A nanobody against a DUF1330 domain-containing protein

The target, from Alphaproteobacteria: MRRMMAEFVDPARDALAAFRELPDDRPIMMLNLIRYRPRAVYPAAHPLIGEEISGKDAYGRYRREAAAPFERAGGEQIWAGAPDLTVIGPRDENWDLAFIARYPTGAAFIAMLKDPDYQAAVVHRQAGVADSRLIRCGEPGR

The starting nanobody: QVQLVESGGGLVQPGRSLRLSCAASGYDVGNYAMAWYRQAPGKQRELVASIDPMDFTKYADSVKGRFTISRDNGKNTVYLQMNSLKPEDTAVYYCNVKLDNYWGQGTQVTVSS

A model of the two together, with the target as the first chain:
Amino acid sequence: MRRMMAEFVDPARDALAAFRELPDDRPIMMLNLIRYRPRAVYPAAHPLIGEEISGKDAYGRYRREAAAPFERAGGEQIWAGAPDLTVIGPRDENWDLAFIARYPTGAAFIAMLKDPDYQAAVVHRQAGVADSRLIRCGEPGR
Amino acid sequence: QVQLVESGGGLVQPGRSLRLSCAASGYDVGNYAMAWYRQAPGKQRELVASIDPMDFTKYADSVKGRFTISRDNGKNTVYLQMNSLKPEDTAVYYCNVKLDNYWGQGTQVTVSS
């Protein structure tokens, strides 16, 4: 039986509620791990339903279409890497992309999620991503 | 072992161009957001341009349309093409790795009429 127990694509409501209660007087770092679906899965009503699109290519669409709302939020992708190997973790855990995005505030990140252009883009992330982690980080030492 | 070396600065007349280079060792410039900052005498260091790992760029309003940041991952080098230089561009220009706030030693650009 596969080790995969749950797939995490979209933010949980209770996580976003907690996010809004964290201090918001300085920049935040958003740590990302992404694993692509082999094939993108679009909703039945979406124009791309039935198209042979890889998960990676769907994620590429998401990134291109989310670029403007990301920039308006003051977002900046400060680091990225291609994961080679999970050295400590579940034996079958594999990631395709790792990156860190900086936002000037937590409110800026929330504003991006509410941006209509982002909401239009996010369907491609949902279609392309099999599993992900999105972790808000502050300064070390606390 | 970690090193950022800026070069390409000099004295030029207004309206001319310069190309700055930032050669990196110990960093893979393709993995990090890289930036050029500048500091004029008596002023605070200011962001001029940045480029992220996916080649998204940002520019200070004062340089938009005149300056272009770029990266060559094969040479592990970041560039700043500076066109239509003005006296107010006079400064020491610094290369920066944004994640860990690591800086080069800087290169002087002087634009003098």

Numbering is sequential along each chain, not by an antibody scheme. All binding outcomes are predicted from modeled target–binder complexes, and neither outcomes nor structures are measured.

The site centers on a target strand from Gly75 to Gly81. Nearby are the target's strand residues Leu97, Phe99 and Arg102 and helical residues Arg63, Arg64 and Glu71. Binder Asn31 and Ala33, in CDR1, pair backbone to backbone with target Ala80 and Ile78, while CDR2 and CDR3 add side-chain contacts. Each variant is built on, and compared with, the best so far, called the working design. Substitutions are always in the binder.

We begin with Asn31Asp/Tyr32Leu. Asn31 hydrogen-bonds to the backbone of target Ala80, and Tyr32 rests on target Trp79. The variant is a much poorer predicted binder, with no reliable pose. Aspartate lacks asparagine's side-chain hydrogen-bond donor and leucine lacks a ring, so either could be responsible.

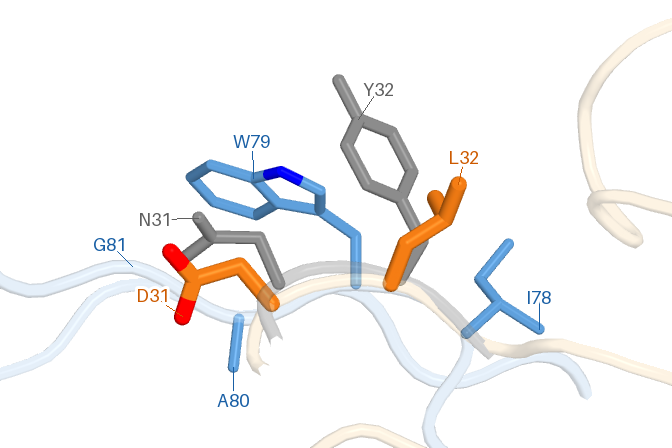
Asn31Asp/Tyr32Leu overlaid on the earlier pose by target Trp79 and Ala80, with old side chains gray, new ones orange and target residues blue. Dashes in these pictures mark polar contacts in a single prediction; the discussion ignores those that don't recur across predictions.

Lys98His changes a CDR3 lysine that forms a salt bridge with target Glu76 while lying near the like-charged target Arg102. A much poorer predicted binder results, and its placement is uncertain. Histidine, shorter and mostly neutral, probably cannot maintain the bridge.

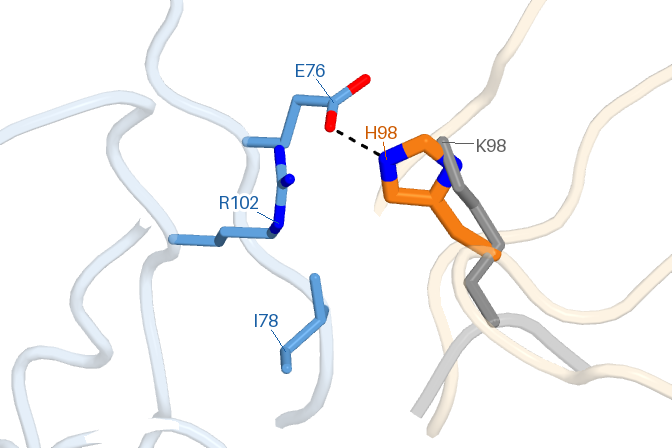
Lys98His with target Glu76, Ile78 and Arg102.

Lys98Ile puts a branched hydrocarbon in place of the same bridging lysine. This too is a much poorer predicted binder without a dependable pose. Pairing with target Glu76 seems to matter more than relieving repulsion from Arg102.

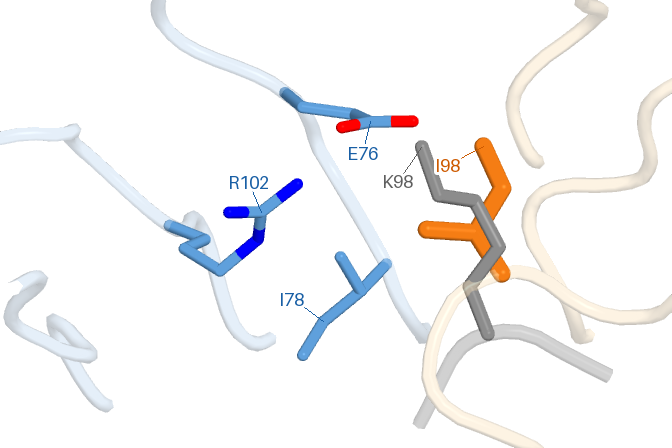
Lys98Ile beside target Glu76, Ile78 and Arg102.

Ser50Glu alters a CDR2 serine that only grazes target Glu76. The variant is a poorer predicted binder and has no clear pose. Bringing one carboxylate toward another is a plausible cause.

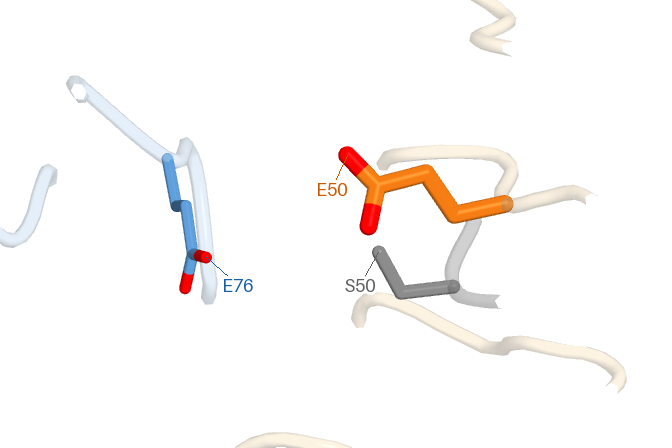
Ser50Glu and target Glu76.

Next comes Pro53Arg/Met54Phe/Lys98Arg/Leu99Ile. In CDR2, Pro53 lies along target Gln77 through Ala80, and Met54 meets target Arg63. In CDR3, Lys98 pairs with target Glu76, and Leu99 touches target Ile78 and Trp79. The combination is a much poorer predicted binder, with no trustworthy pose. Arginine may fit badly in the proline's close quarters, but four changes cannot be separated.

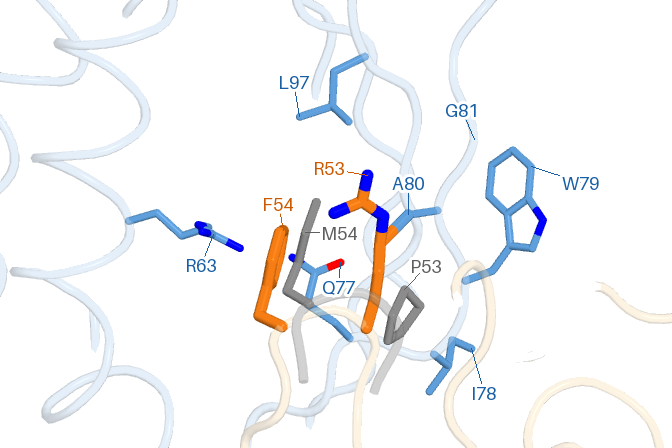
Pro53Arg/Met54Phe near target Arg63 and Gln77 through Gly81.

Phe56Tyr adds a hydroxyl to a CDR2 ring that brushes target Glu71. It gives a better predicted binder and becomes the working design. The tyrosine only skims target Arg63 and Arg64. A polar tip may suit these charged surroundings, though the contacts do not explain the gain.

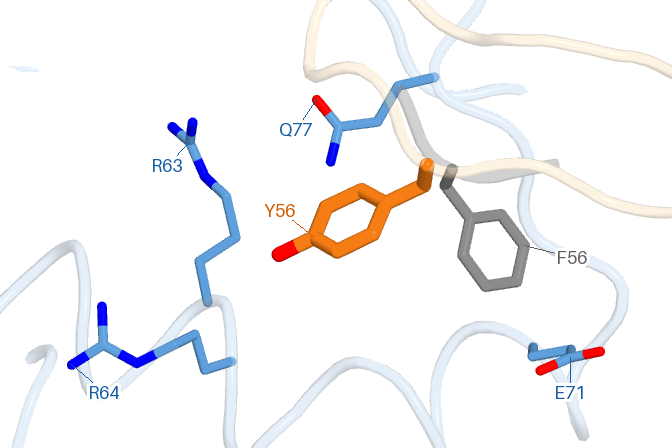
Phe56Tyr with target Arg63, Arg64 and Glu71.

Met54Phe, now alone, replaces the methionine lying against target Arg63. The result is a better predicted binder, and we keep it. The ring retains Arg63 and also reaches target Gln77, Ala80, Leu97 and Phe99, apparently filling a partly hydrophobic recess. A useful substitution can thus hide within an unsuccessful combination.

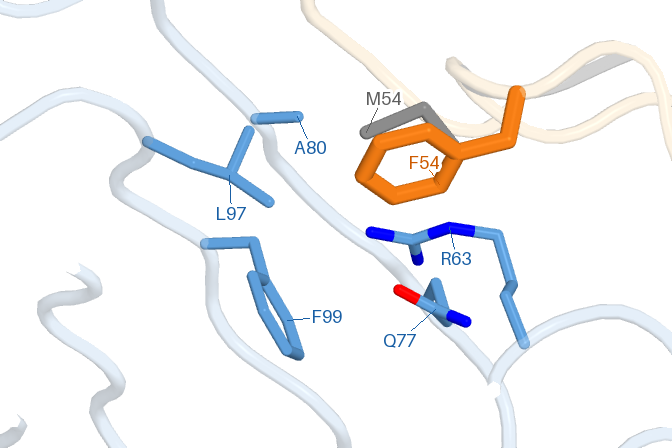
Met54Phe among target Arg63, Gln77, Ala80, Leu97 and Phe99.

Consider Tyr32Asp/Ala33Phe/Pro53Leu/Tyr56Asp. On the target, Tyr32 contacts Trp79, Ala33 pairs with Ile78, Pro53 touches Trp79 and Ala80, and Tyr56 now leans on Arg63. This is a much poorer predicted binder that cannot be placed with confidence. Trading two rings for acids and adding bulk against the strand could each contribute.

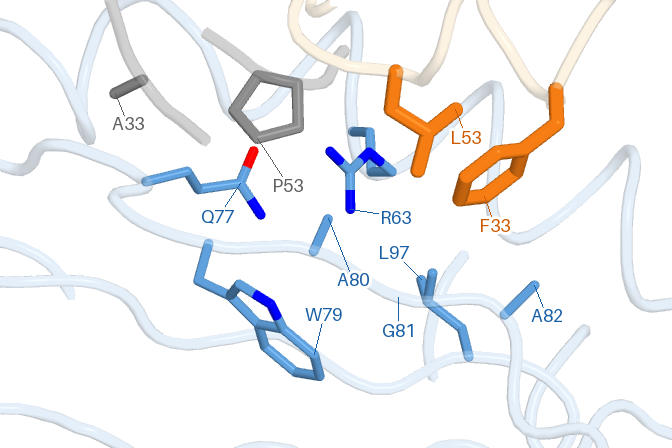
Pro53Leu and Ala33Phe near target Gln77, Trp79 and Ala80.

Asp28Pro/Ala33Leu/Lys98Arg/Leu99Phe spans CDR1 and CDR3. Asp28 has no stable target contact, Ala33 and Leu99 both touch target Ile78, Leu99 also meets Trp79, and Lys98 bridges to target Glu76. The variant is a better predicted binder, so all four are carried forward.

Leu33 keeps the backbone pairing and packs against target Glu76 and Ile78. Arg98 preserves the salt bridge without the close approach to target Arg102. The binder's Phe99 gives up target Trp79 and covers Glu76, Ile78 and Arg102. Pro28 stays off the interface, and Pro53 regains contact with target Gln77. Fuller packing and better charge placement are likely reasons, but no single substitution can take the credit.

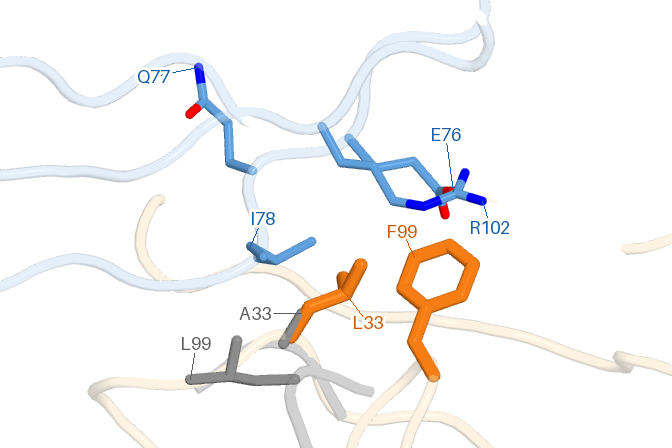
Leu99Phe and Ala33Leu by target Glu76, Ile78 and Arg102, with the old binder overlaid on the new pose.

Tyr32Phe/Phe99Tyr removes a hydroxyl from the ring on target Trp79 and adds one to the ring over target Glu76, Ile78 and Arg102. Together they make a better predicted binder, the new working design. Phe32 stays on Trp79, while Tyr99 keeps its packing and hydrogen-bonds to Glu76 and Arg102. A hydroxyl can both donate and accept, which suits this acid–base pair and may explain the gain, although neither change is tested alone.

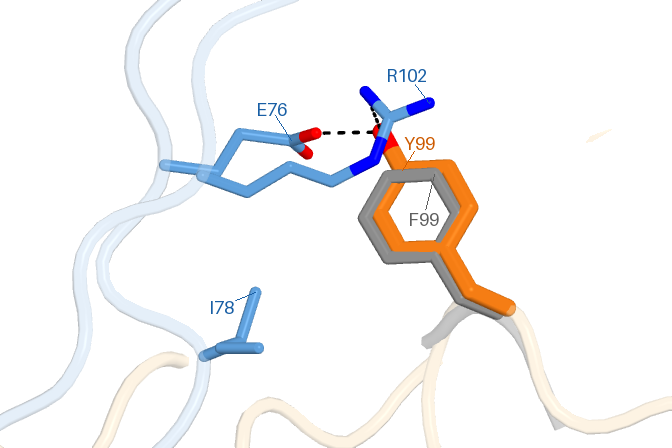
Phe99Tyr with target Glu76, Ile78 and Arg102.

In Pro53Arg/Tyr99Ser, the outgoing proline touches target Gln77, Trp79 and Ala80, and the tyrosine links target Glu76 and Arg102. We get a much poorer predicted binder with an unresolved pose. Serine has a hydroxyl but lacks the ring's reach, and arginine may crowd the strand.

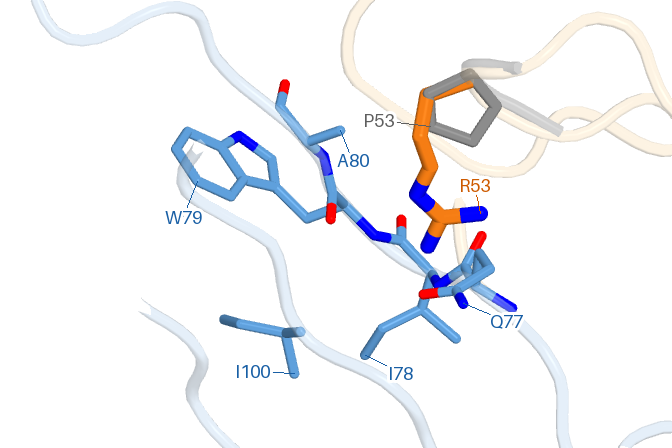
Pro53Arg overlaid on the earlier pose beside target Gln77 through Ala80.

Phe32Met exchanges the ring on target Trp79 for a flexible chain. It is about as good a predicted binder, and the working design keeps Phe32. Methionine touches target Ile78 and Trp79 only lightly, but binder Tyr27 gains a hydrogen bond to Trp79, which may compensate.

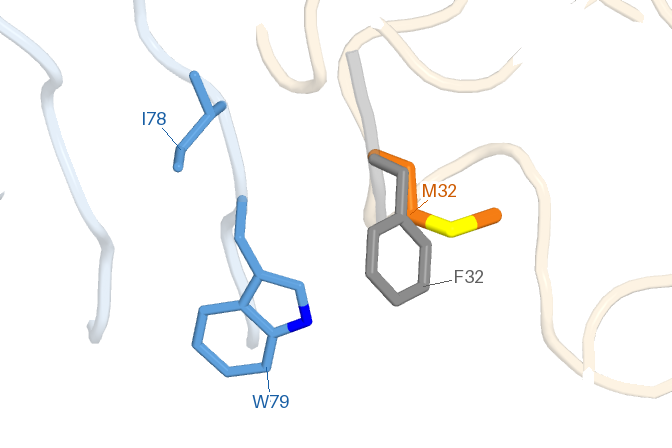
Phe32Met beside target Ile78 and Trp79.

Leu33Phe/Asp52Thr/Phe54Tyr/Tyr99Asn involves all three loops. Leu33 sits on target Glu76 and Ile78, Asp52 on target Gln77, Phe54 in the recess, and Tyr99 against target Glu76, Ile78 and Arg102. The outcome is a much poorer predicted binder with no credible pose. A hydroxyl in the recess or the missing ring at 99 could be costly, among other possibilities.

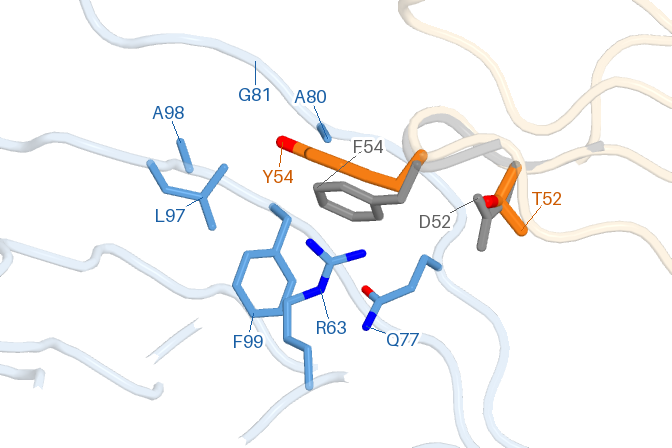
Phe54Tyr and Asp52Thr overlaid on the earlier pose near target Arg63, Gln77, Leu97 and Phe99.

Pro53Phe/Tyr99Asp replaces the proline on target Gln77, Trp79 and Ala80 and the tyrosine bonded to target Glu76 and Arg102. This pair also yields a much poorer predicted binder of uncertain placement. Aspartate might attract Arg102 but repel Glu76, and phenylalanine may be too bulky at 53.

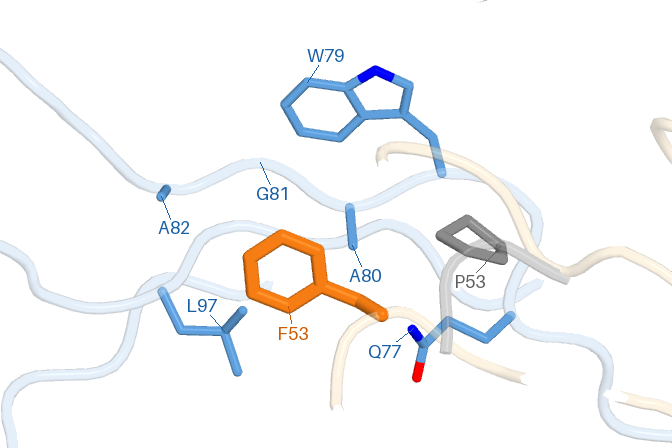
Pro53Phe near target Gln77, Trp79 and Ala80.

Leu33His/Phe54Leu changes the leucine on target Glu76 and Ile78 and the ring in the recess. It is a much poorer predicted binder. His33 keeps the earlier contacts and adds a hydrogen bond to the backbone of target Gln77, and binder Lys58 gains a salt bridge with target Glu71. Leu54, however, reaches only target Arg63. The lost packing probably outweighs the new polar contacts, though histidine may share the blame.

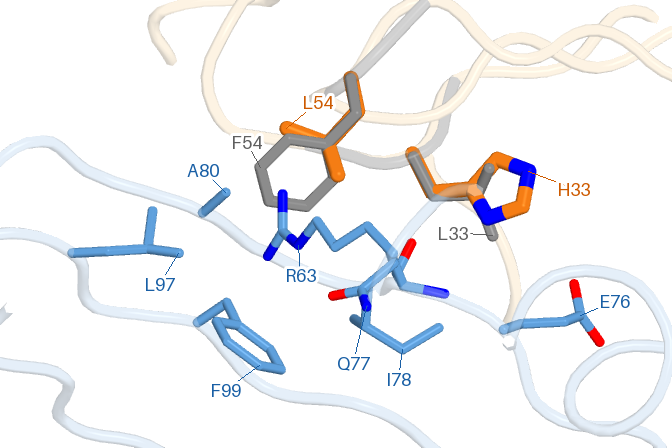
Leu33His/Phe54Leu with target Arg63, Glu76, Gln77, Ile78, Leu97 and Phe99.

Now take Asn31Leu/Phe32Leu/Tyr56Thr/Arg98Leu. On the target, Asn31 bonds to Ala80, Phe32 covers Trp79, Tyr56 grazes Arg63 and Arg64, and Arg98 pairs with Glu76. The variant is a much poorer predicted binder and has no convincing pose. Judging from the single substitutions at 98, losing that charge may be sufficient.

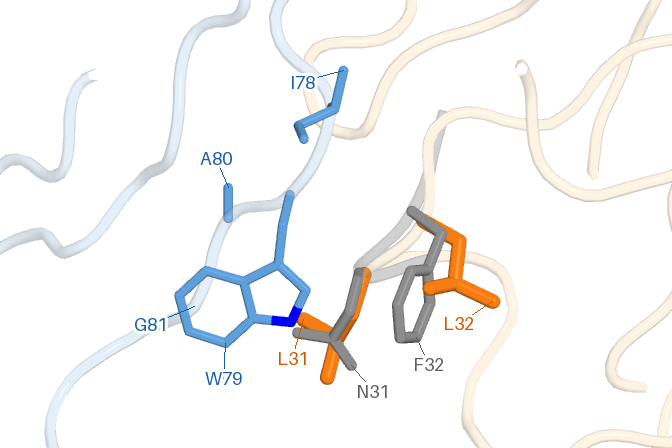
Asn31Leu/Phe32Leu overlaid on the earlier pose by target Trp79 and Ala80.

Pro53Tyr/Tyr99Trp enlarges both the proline on target Gln77, Trp79 and Ala80 and the tyrosine linking target Glu76 and Arg102. A poorer predicted binder results. Trp99 still packs on both charged residues, but hydrogen-bonds only to Glu76 and leaves target Ile78. Tyr53 makes a backbone hydrogen bond with Gln77 and packs on target Ala80 and Gly81.

Elsewhere, binder Tyr56 gains a hydrogen bond to target Glu71 and Arg98 packs on Glu76, but binder Asp52 loses Gln77 and Phe54 loses target Ala80 and Phe99. The added bulk seems to shift CDR2 from its seat.

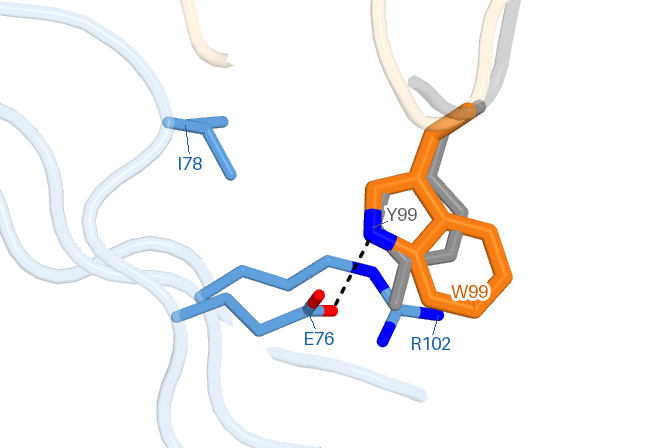
Tyr99Trp with target Glu76, Ile78 and Arg102.

The best design overall is the one reached with Tyr32Phe/Phe99Tyr. It differs from the start by Asp28Pro/Tyr32Phe/Ala33Leu/Met54Phe/Phe56Tyr/Lys98Arg/Leu99Tyr and is a much better predicted binder, with a confidently modeled interface.

Its sequence: QVQLVESGGGLVQPGRSLRLSCAASGYPVGNFLMAWYRQAPGKQRELVASIDPFDYTKYADSVKGRFTISRDNGKNTVYLQMNSLKPEDTAVYYCNVRYDNYWGQGTQVTVSS

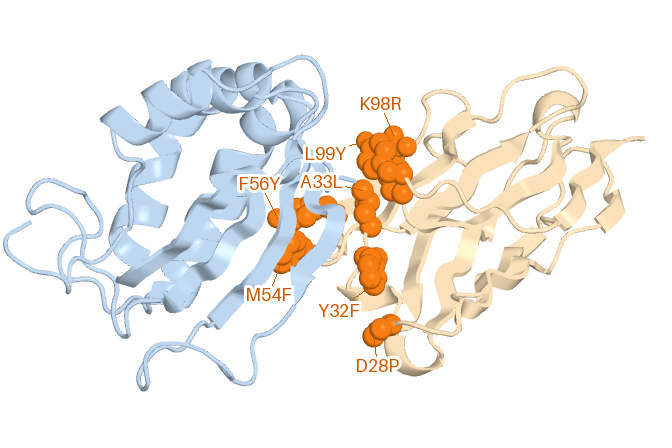
The whole final complex, with the target pale blue, the binder pale orange and side chains that differ from the start as orange spheres.

For this target, the predictions favor backbone pairing of binder Asn31 and Leu33 with target Ala80 and Ile78, with phenylalanine or methionine at 32 beside target Trp79. They favor phenylalanine at binder 54, in the recess near target Leu97 and Phe99, and tyrosine over phenylalanine at 56. Binder 98 calls for a long, positive side chain to pair with target Glu76, and binder 99 for a tyrosine that bonds to both Glu76 and Arg102.

The predictions argue against an acid at binder 50 or a neutral residue at 98. Replacing Pro53 with something larger, or putting a small polar residue at 99, also fares poorly, although those changes appear only in combination with others.